The target is an OmpH family outer membrane protein from Bacteroidota.

Target sequence: MKKTLVLTFGLMLTLAFSSFAQKFGYTNSVALLSELAEVKQADSDLKAFQTQLTKRGQEMVKELQDKAAELDRKKELGTIAPKVYQEQAAQLQADEAAIGEYEKEVYDKLAKKREELYKPILEKVNTAMQDVAKENGYLLVFDASTQVLLYAHESLDVTNLVKAKLGIQTTTSGGGQ

Starting minibinder sequence: SIKEILIKALKQLYMYYAIQIGNLEEMLAAASASPKNSEFMKELKEIIEEYKELAEETAKKIRELEAQ

Structure prediction before any mutation:
């Protein structure tokens, strides 16, 4: 009687402890982003914005080239007073400096535009990963894009769950079919 | 001199092309993570090649001006 009760109690404690297994998962946020239609649209919008800024920069250099060529022609023909030549050369120098300032402005505008286009998409993906973790009882979900994982078994891959949360068409896993 | 001013402006344009090529190559690398991006990747490659041609043309103009 007493020995049977102690053995039964010990067995129940063992089973209780084995119930607290930690559940981990992983996905790749960069790969998820590359499959979103919103990211494709943001990529296209950023490309168009960059092309517009490139075209403006090319126009500034072309205008400088045309002004320089005209000033050289006037000097060769002797049709320009030395003081006027110096003033126009100084203007060419100022125009060159303005091209340098435009380049800095382009860098800042591209950085700001990238943030505006991608930040809300990144927030959506992060929320989807958190929702998958909470709904499926994950303690931790790692982002493989951060290169912190040397190895993880395929069964821990939550990518299809996150894709389903995001409304992306998922590839059928081979594990049940 | 006017030649020096023009060389500086062309060097700035060359550097602009080089920076854009680098940015586009980063976008291409990110896009290569999924085969669904094959059309976008083709488009990026075409633009990268256009910028490389513009950069080479610009570098040629610089070398010609510097040889004068």
């Amino acid at each position: 009687m007493k020995k049977t009760l102690v053995l039964t109690f010990g067995l129940m404690l063992t089973l209780a402890f084995s119930s607290f297994a930690q559940k981990f998962g992983y996905t790749n946020s960069v790969a998820l982003l590359s499959e979103l239609a919103e990211v494709k649209q943001a990529d296209s919008d950023l490309k168009a914005f960059q092309t517009q800024l490139t075209k403006r920069g090319q126009e500034m250099v072309k205008e400088l080239q045309d002004k320089a060529a005209e000033l050289d022609r006037k000097k060769e023909l002797g049709t320009i007073a030395p003081k006027v030549y110096q003033e126009q050369a100084a203007q060419l120098q100022a125009d060159e400096a303005a091209i340098g300032e435009y380049e800095k402005e382009v860098y800042d505008k591209l950085a700001k535009k990238r943030e505006e286009l991608y930040k809300p998409i990144l927030e959506k993906v992060n929320t989807a990963m958190q929702d998958v973790a909470k709904e499926n009882g994950y303690l931790l979900v790692f982002d493989a894009s951060t290169q912190v994982l040397l190895y993880a078994h395929e069964s821990l891959d939550v990518t299809n769950l996150v894709k389903a949360k995001l409304g992306i068409q998922t590839t059928t896993s081979g594990g049940g079919q | 001199s006017i030649k020096e001013i023009l060389i500086k402006a062309l060097k700035q344009l060359y550097m602009y092309y080089a920076i854009q090529i680098g940015n586009l190559e980063e976008m291409l690398a990110a896009a290569s993570a999924s085969p669904k991006n094959s059309e976008f990747m083709k488009e990026l490659k075409e633009i990268i090649e256009e910028y490389k041609e513009l950069a080479e043309e610009t570098a040629k103009k610089i070398r010609e001006l510097e040889a004068q």

All structures and outcomes described here are computed predictions, untested by experiment.

## Mutant 1: I2→R

Our model suggests that I2→R severely hinders recognition of the target. In the starting design, I2 of the binder's first helix nestles against target A68, L71, D72, Y85 and L92. The mutant cannot be placed on the target with confidence, so its contacts are unknown, but this largely hydrophobic patch probably accommodates a long, charged side chain poorly. The starting design remains the parent, the best design so far and the basis for the next mutation.

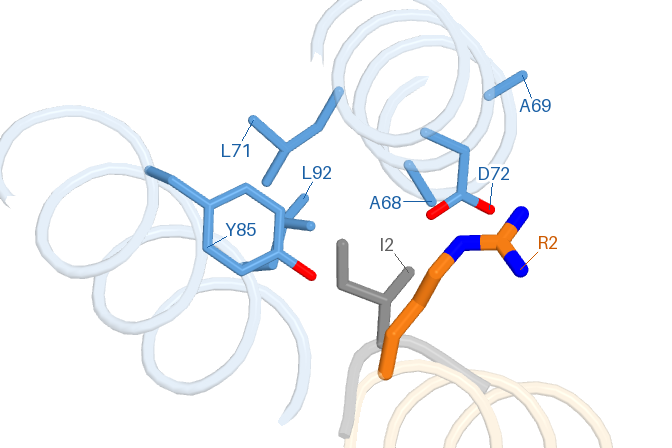
I2→R is overlaid on the parent's pose, with the old side chain gray, the new one orange, and target A68, A69, L71, D72, Y85 and L92 blue. In every panel, a dashed line is a polar contact in that particular model; the discussion ignores those that don't recur across predictions.

## Mutant 2: L13→S

If the binder carries L13→S, it is predicted to bind about as strongly as the parent. L13, in the first helix, rests against target V61, whereas serine hydrogen-bonds to target E103. Among other shifts, binder Y17 loses its hydrogen bond to target Q58, and binder L6 gains contact with target L64. Gains and losses may roughly cancel, and the mutation is not kept.

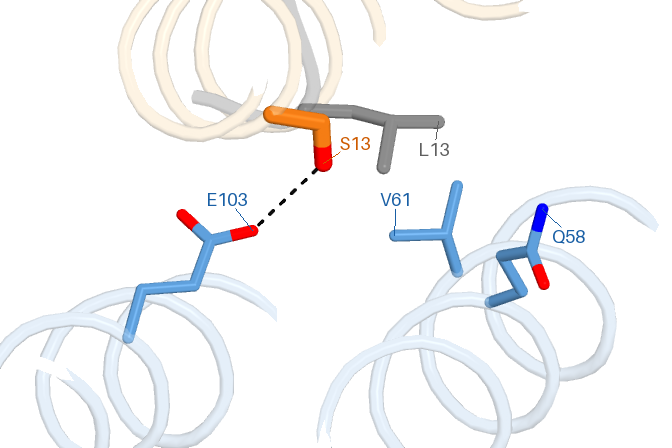
L13→S is shown with target Q58, V61 and E103.

## Mutant 3: F40→K

The F40→K mutant should, by prediction, bind the target more tightly than the parent. F40, in the second helix, lies against target D43. The lysine makes no persistent contact in this model, although binder Y16 gains packing against target E103. A positive charge plausibly suits the neighborhood of an aspartate better than an aromatic ring does, but the contacts do not establish this. The mutant becomes the parent.

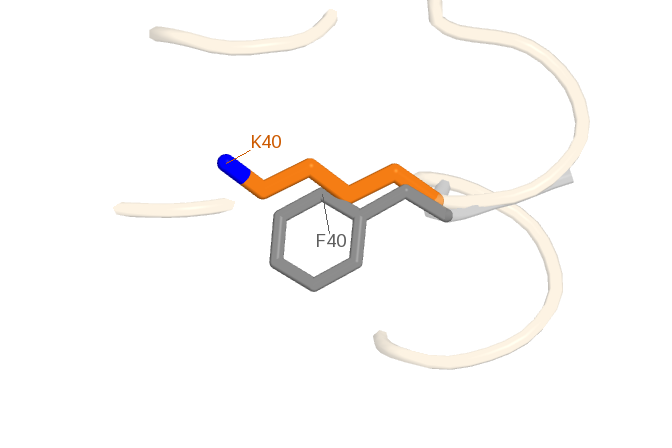
F40→K is shown with the previous binder overlaid on the new pose and no target residue near enough to draw.

## Mutant 4: A9→H

A9→H yields a binder that is expected to grip the target far less firmly than the parent. The methyl group of A9, in the first helix, sits against target L64. With histidine there, no reliable bound arrangement emerges. A likely reason is that the helices approach too closely to admit a bulky, polar ring. Alanine stays.

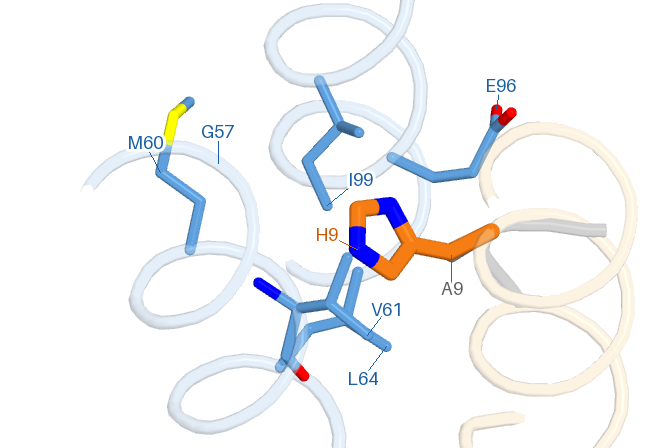
A9→H is overlaid on the parent's pose among target G57, M60, V61, L64, E96 and I99.

## Mutant 5: S38→E

Taken alone, S38→E may well leave predicted binding as tight as the parent's. Neither serine nor glutamate at this second-helix position keeps a contact with the target, which probably explains why the charge is tolerated. Binder Y16 shifts its contacts from target E103 to L53, T54 and V106 without evident benefit, and the parent is unchanged.

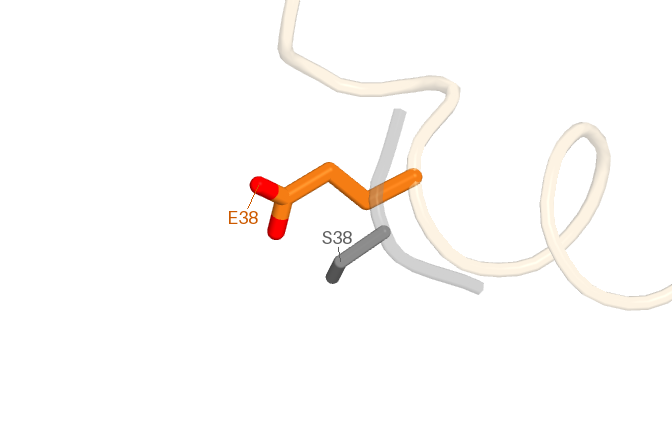
S38→E is shown with no target residue within drawing distance.

## Mutant 6: Q12→H

Our model suggests that Q12→H greatly enhances recognition of the target. Q12, in the first helix, hydrogen-bonds to target E96. Histidine preserves that bond, adds one to target E103, and lies against target I99 and G100. Its ring has two nitrogens and a flat face, which seem well suited to bridging the glutamates while covering the surface between them. The gain comes despite the loss of a salt bridge between binder K8 and target E96. H12 joins K40 in the new parent.

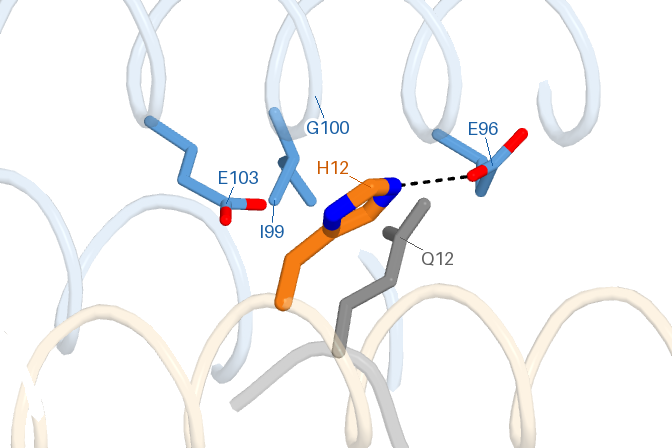
Q12→H is shown with target E96, I99, G100 and E103.

## Mutant 7: E26→L

With E26→L, the binder is expected to bind about as strongly as the parent. E26, in the first helix, forms a salt bridge with target R114, and leucine instead packs against the same residue. Arginine offers both a charge and a hydrocarbon stem, so one kind of contact may substitute for the other. The parent keeps E26.

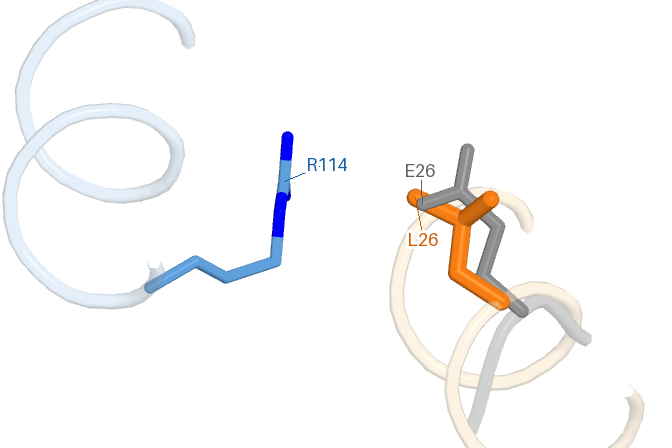
E26→L is shown beside target R114.

## Mutant 8: K8→N

The K8→N mutant should bind about as well as the parent, according to the model. Both side chains lean on target E96 from the first helix. Because K8 has already lost its salt bridge in this parent, removing its charge may cost little. The mutation is not carried forward.

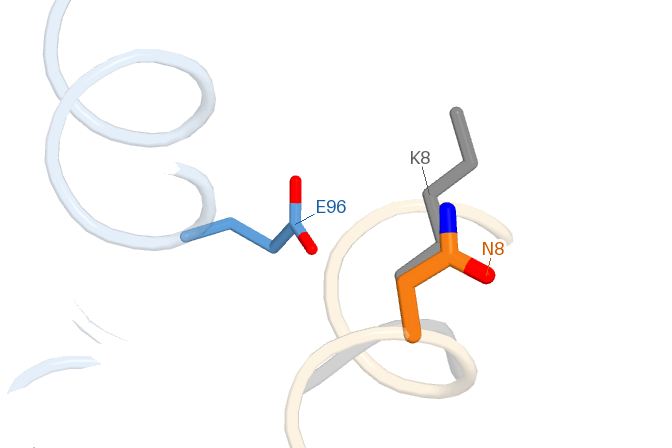
K8→N is shown beside target E96.

## Mutant 9: A9→I

A9→I yields a binder predicted to grip the target less firmly than the parent. Where alanine touches target L64, isoleucine also reaches V61 and E96, and binder H12 and Y16 gain some packing. However, binder I2 loses contact with target L92, and binder I5 with target L64 and E96. The branched side chain may wedge the start of the helix away from the target. As with histidine, the result suggests limited room at position 9, and alanine is retained.

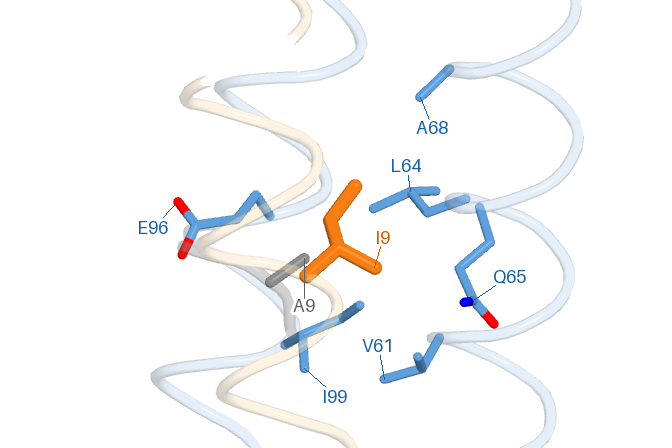
A9→I is shown among target V61, L64, Q65, A68, E96 and I99.

## Mutant 10: E43→Q

On its own, the E43→Q mutant may well match the parent in computed affinity. E43, in the second helix, forms a salt bridge with target K47, whereas glutamine finds no lasting partner. The ion pair apparently contributes little, as is common where water competes for the charges. E43 remains.

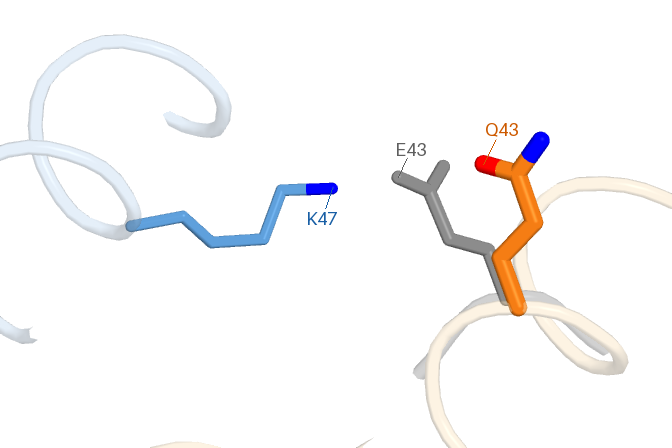
E43→Q is shown with target K47.

## Mutant 11: K8→H

Our model suggests that K8→H does not appreciably affect recognition of the target. Histidine rests against target E96, as lysine and asparagine do. It gains none of the hydrogen bonds seen at binder position 12, which suggests that the ring's value depends on its placement. The parent is unchanged.

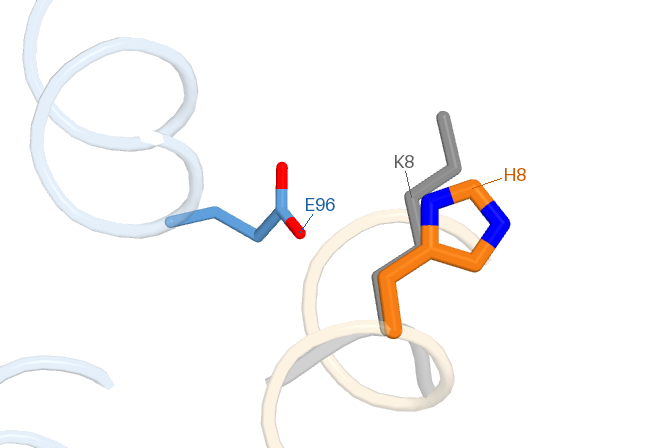
K8→H is shown with target E96.

## Mutant 12: E43→D

If the binder is mutated by E43→D, it is predicted to bind about as strongly as before. Aspartate preserves the charge but loses the salt bridge to target K47, presumably because it is shorter. Elsewhere, binder S34 gains contact with target A31. The bridge again looks dispensable, and the mutation is not adopted.

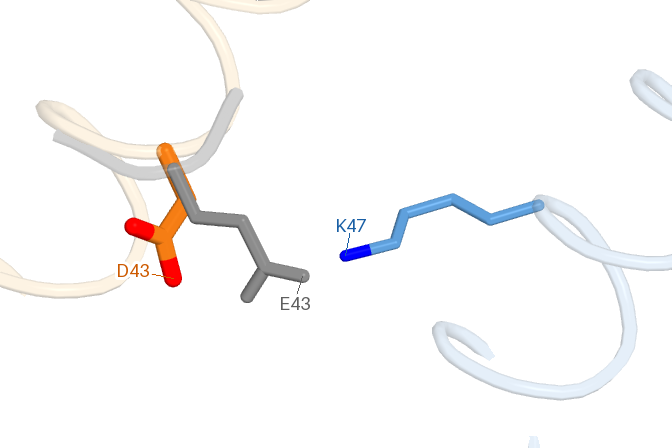
E43→D is shown with target K47.

## Mutant 13: A33→M

The A33→M mutant is expected to bind about as well as the parent. A33, at the end of the first helix, touches target V30 and A31, and methionine touches the same residues. There seems to be room here for a longer side chain, but it finds no new partner. Alanine is kept.

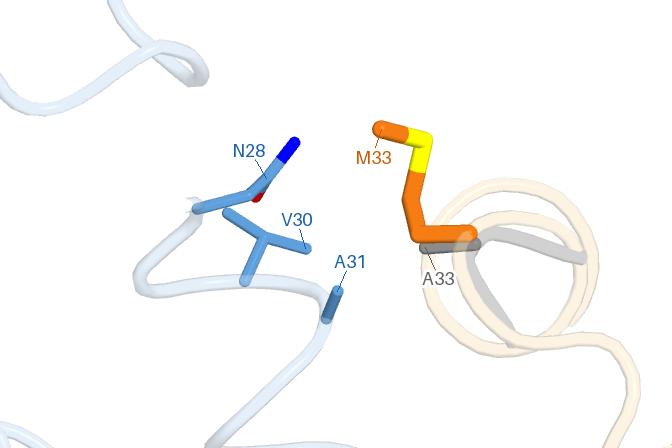
A33→M is shown with target N28, V30 and A31.

## Mutant 14: K8→R

K8→R yields a binder whose modelled grip is about as firm as the parent's. Arginine keeps the packing against target E96, adds a salt bridge to it, and hydrogen-bonds to target Q93. The contacts do not explain why these additions bring no gain, although the result agrees with the other substitutions at position 8. Lysine stays.

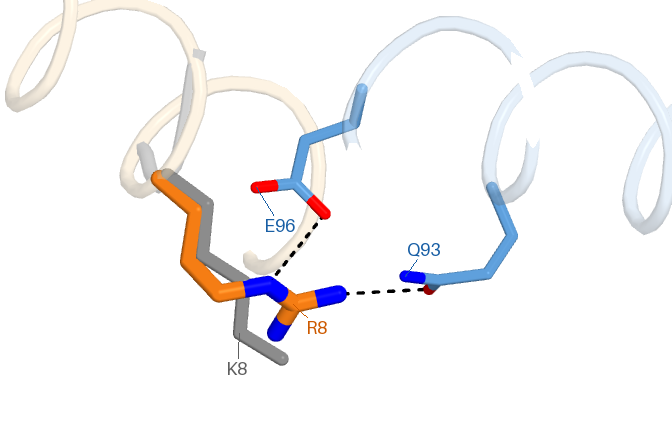
K8→R is shown with target Q93 and E96.

## Mutant 15: I19→V

Taken alone, the I19→V mutant may well bind as tightly as the parent, by prediction. Both residues contact target Y107 from the first helix, so the smaller branched side chain appears sufficient. Nearby, binder Y16 trades contacts with target G57 and I99 for T54 and V106, and binder M15 loses contact with target E103. The parent retains I19.

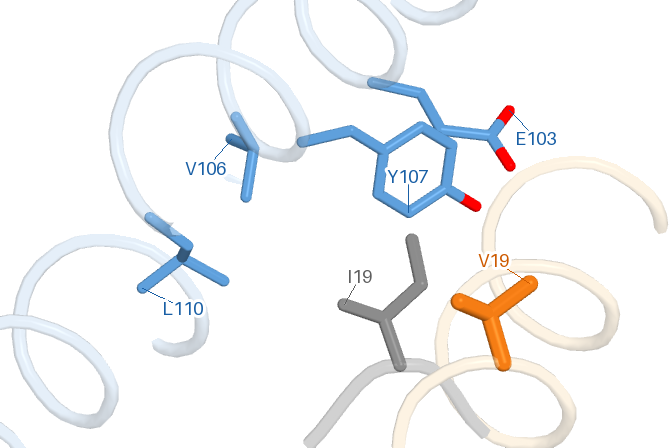
I19→V is shown with target E103, V106, Y107 and L110.

## Mutant 16: Q20→M

Our model suggests that Q20→M enhances recognition of the target. Q20, in the first helix, hydrogen-bonds to target Q50 and T54 and packs against Q50. Methionine gives up the hydrogen bonds but keeps the packing and extends it to target L53. In addition, binder N23 meets target L110, and binder K40 hydrogen-bonds to the backbone of target S34. Nonpolar contact with the leucine may be worth more than polar bonds that water can also supply. The mutation is kept.

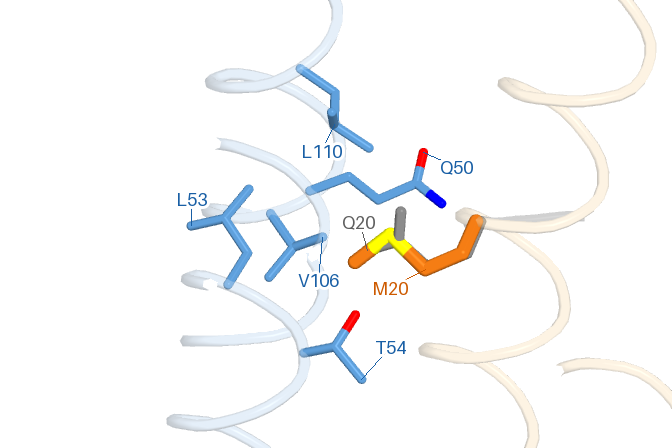
Q20→M is shown with target Q50, L53, T54, V106 and L110.

## The resulting design

The best design overall combines F40→K, Q12→H and Q20→M. Its interface is modelled with confidence, and it is predicted to bind far better than the starting design.

Final sequence: SIKEILIKALKHLYMYYAIMIGNLEEMLAAASASPKNSEKMKELKEIIEEYKELAEETAKKIRELEAQ

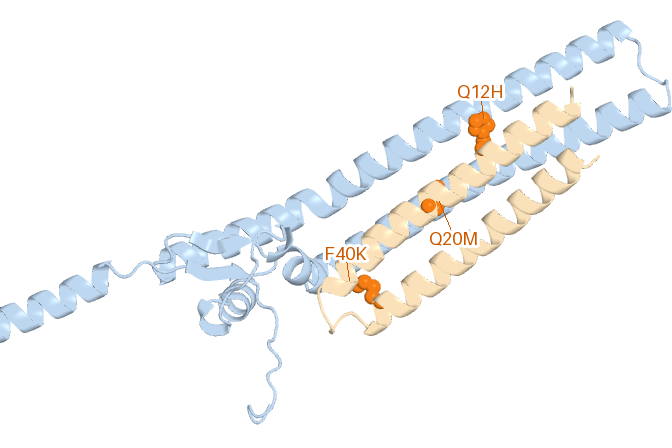
The final complex is shown with the target pale blue, the binder pale orange, and the mutated side chains H12, M20 and K40 as orange spheres.

The predictions favor a binder whose first helix carries most of the interface. Near its start, they favor a hydrophobic I2 against the target patch around L71, Y85 and L92, supported by binder I5 and L6, and a small A9 against target L64. Further along, they favor histidine at position 12, bridging target E96 and E103, and a flexible, nonpolar methionine at position 20 beside target L53. In the second helix, lysine is preferred to phenylalanine at position 40, and in the final model it forms a salt bridge with target D43.

Binder positions 8, 13, 19, 26, 33, 38 and 43 tolerate the substitutions tried, and making or breaking salt bridges at 8, 26 or 43 scarcely changes predicted binding. The changes to avoid are a charged side chain such as arginine at position 2 and added bulk at position 9, even when the larger residue itself touches more of the target.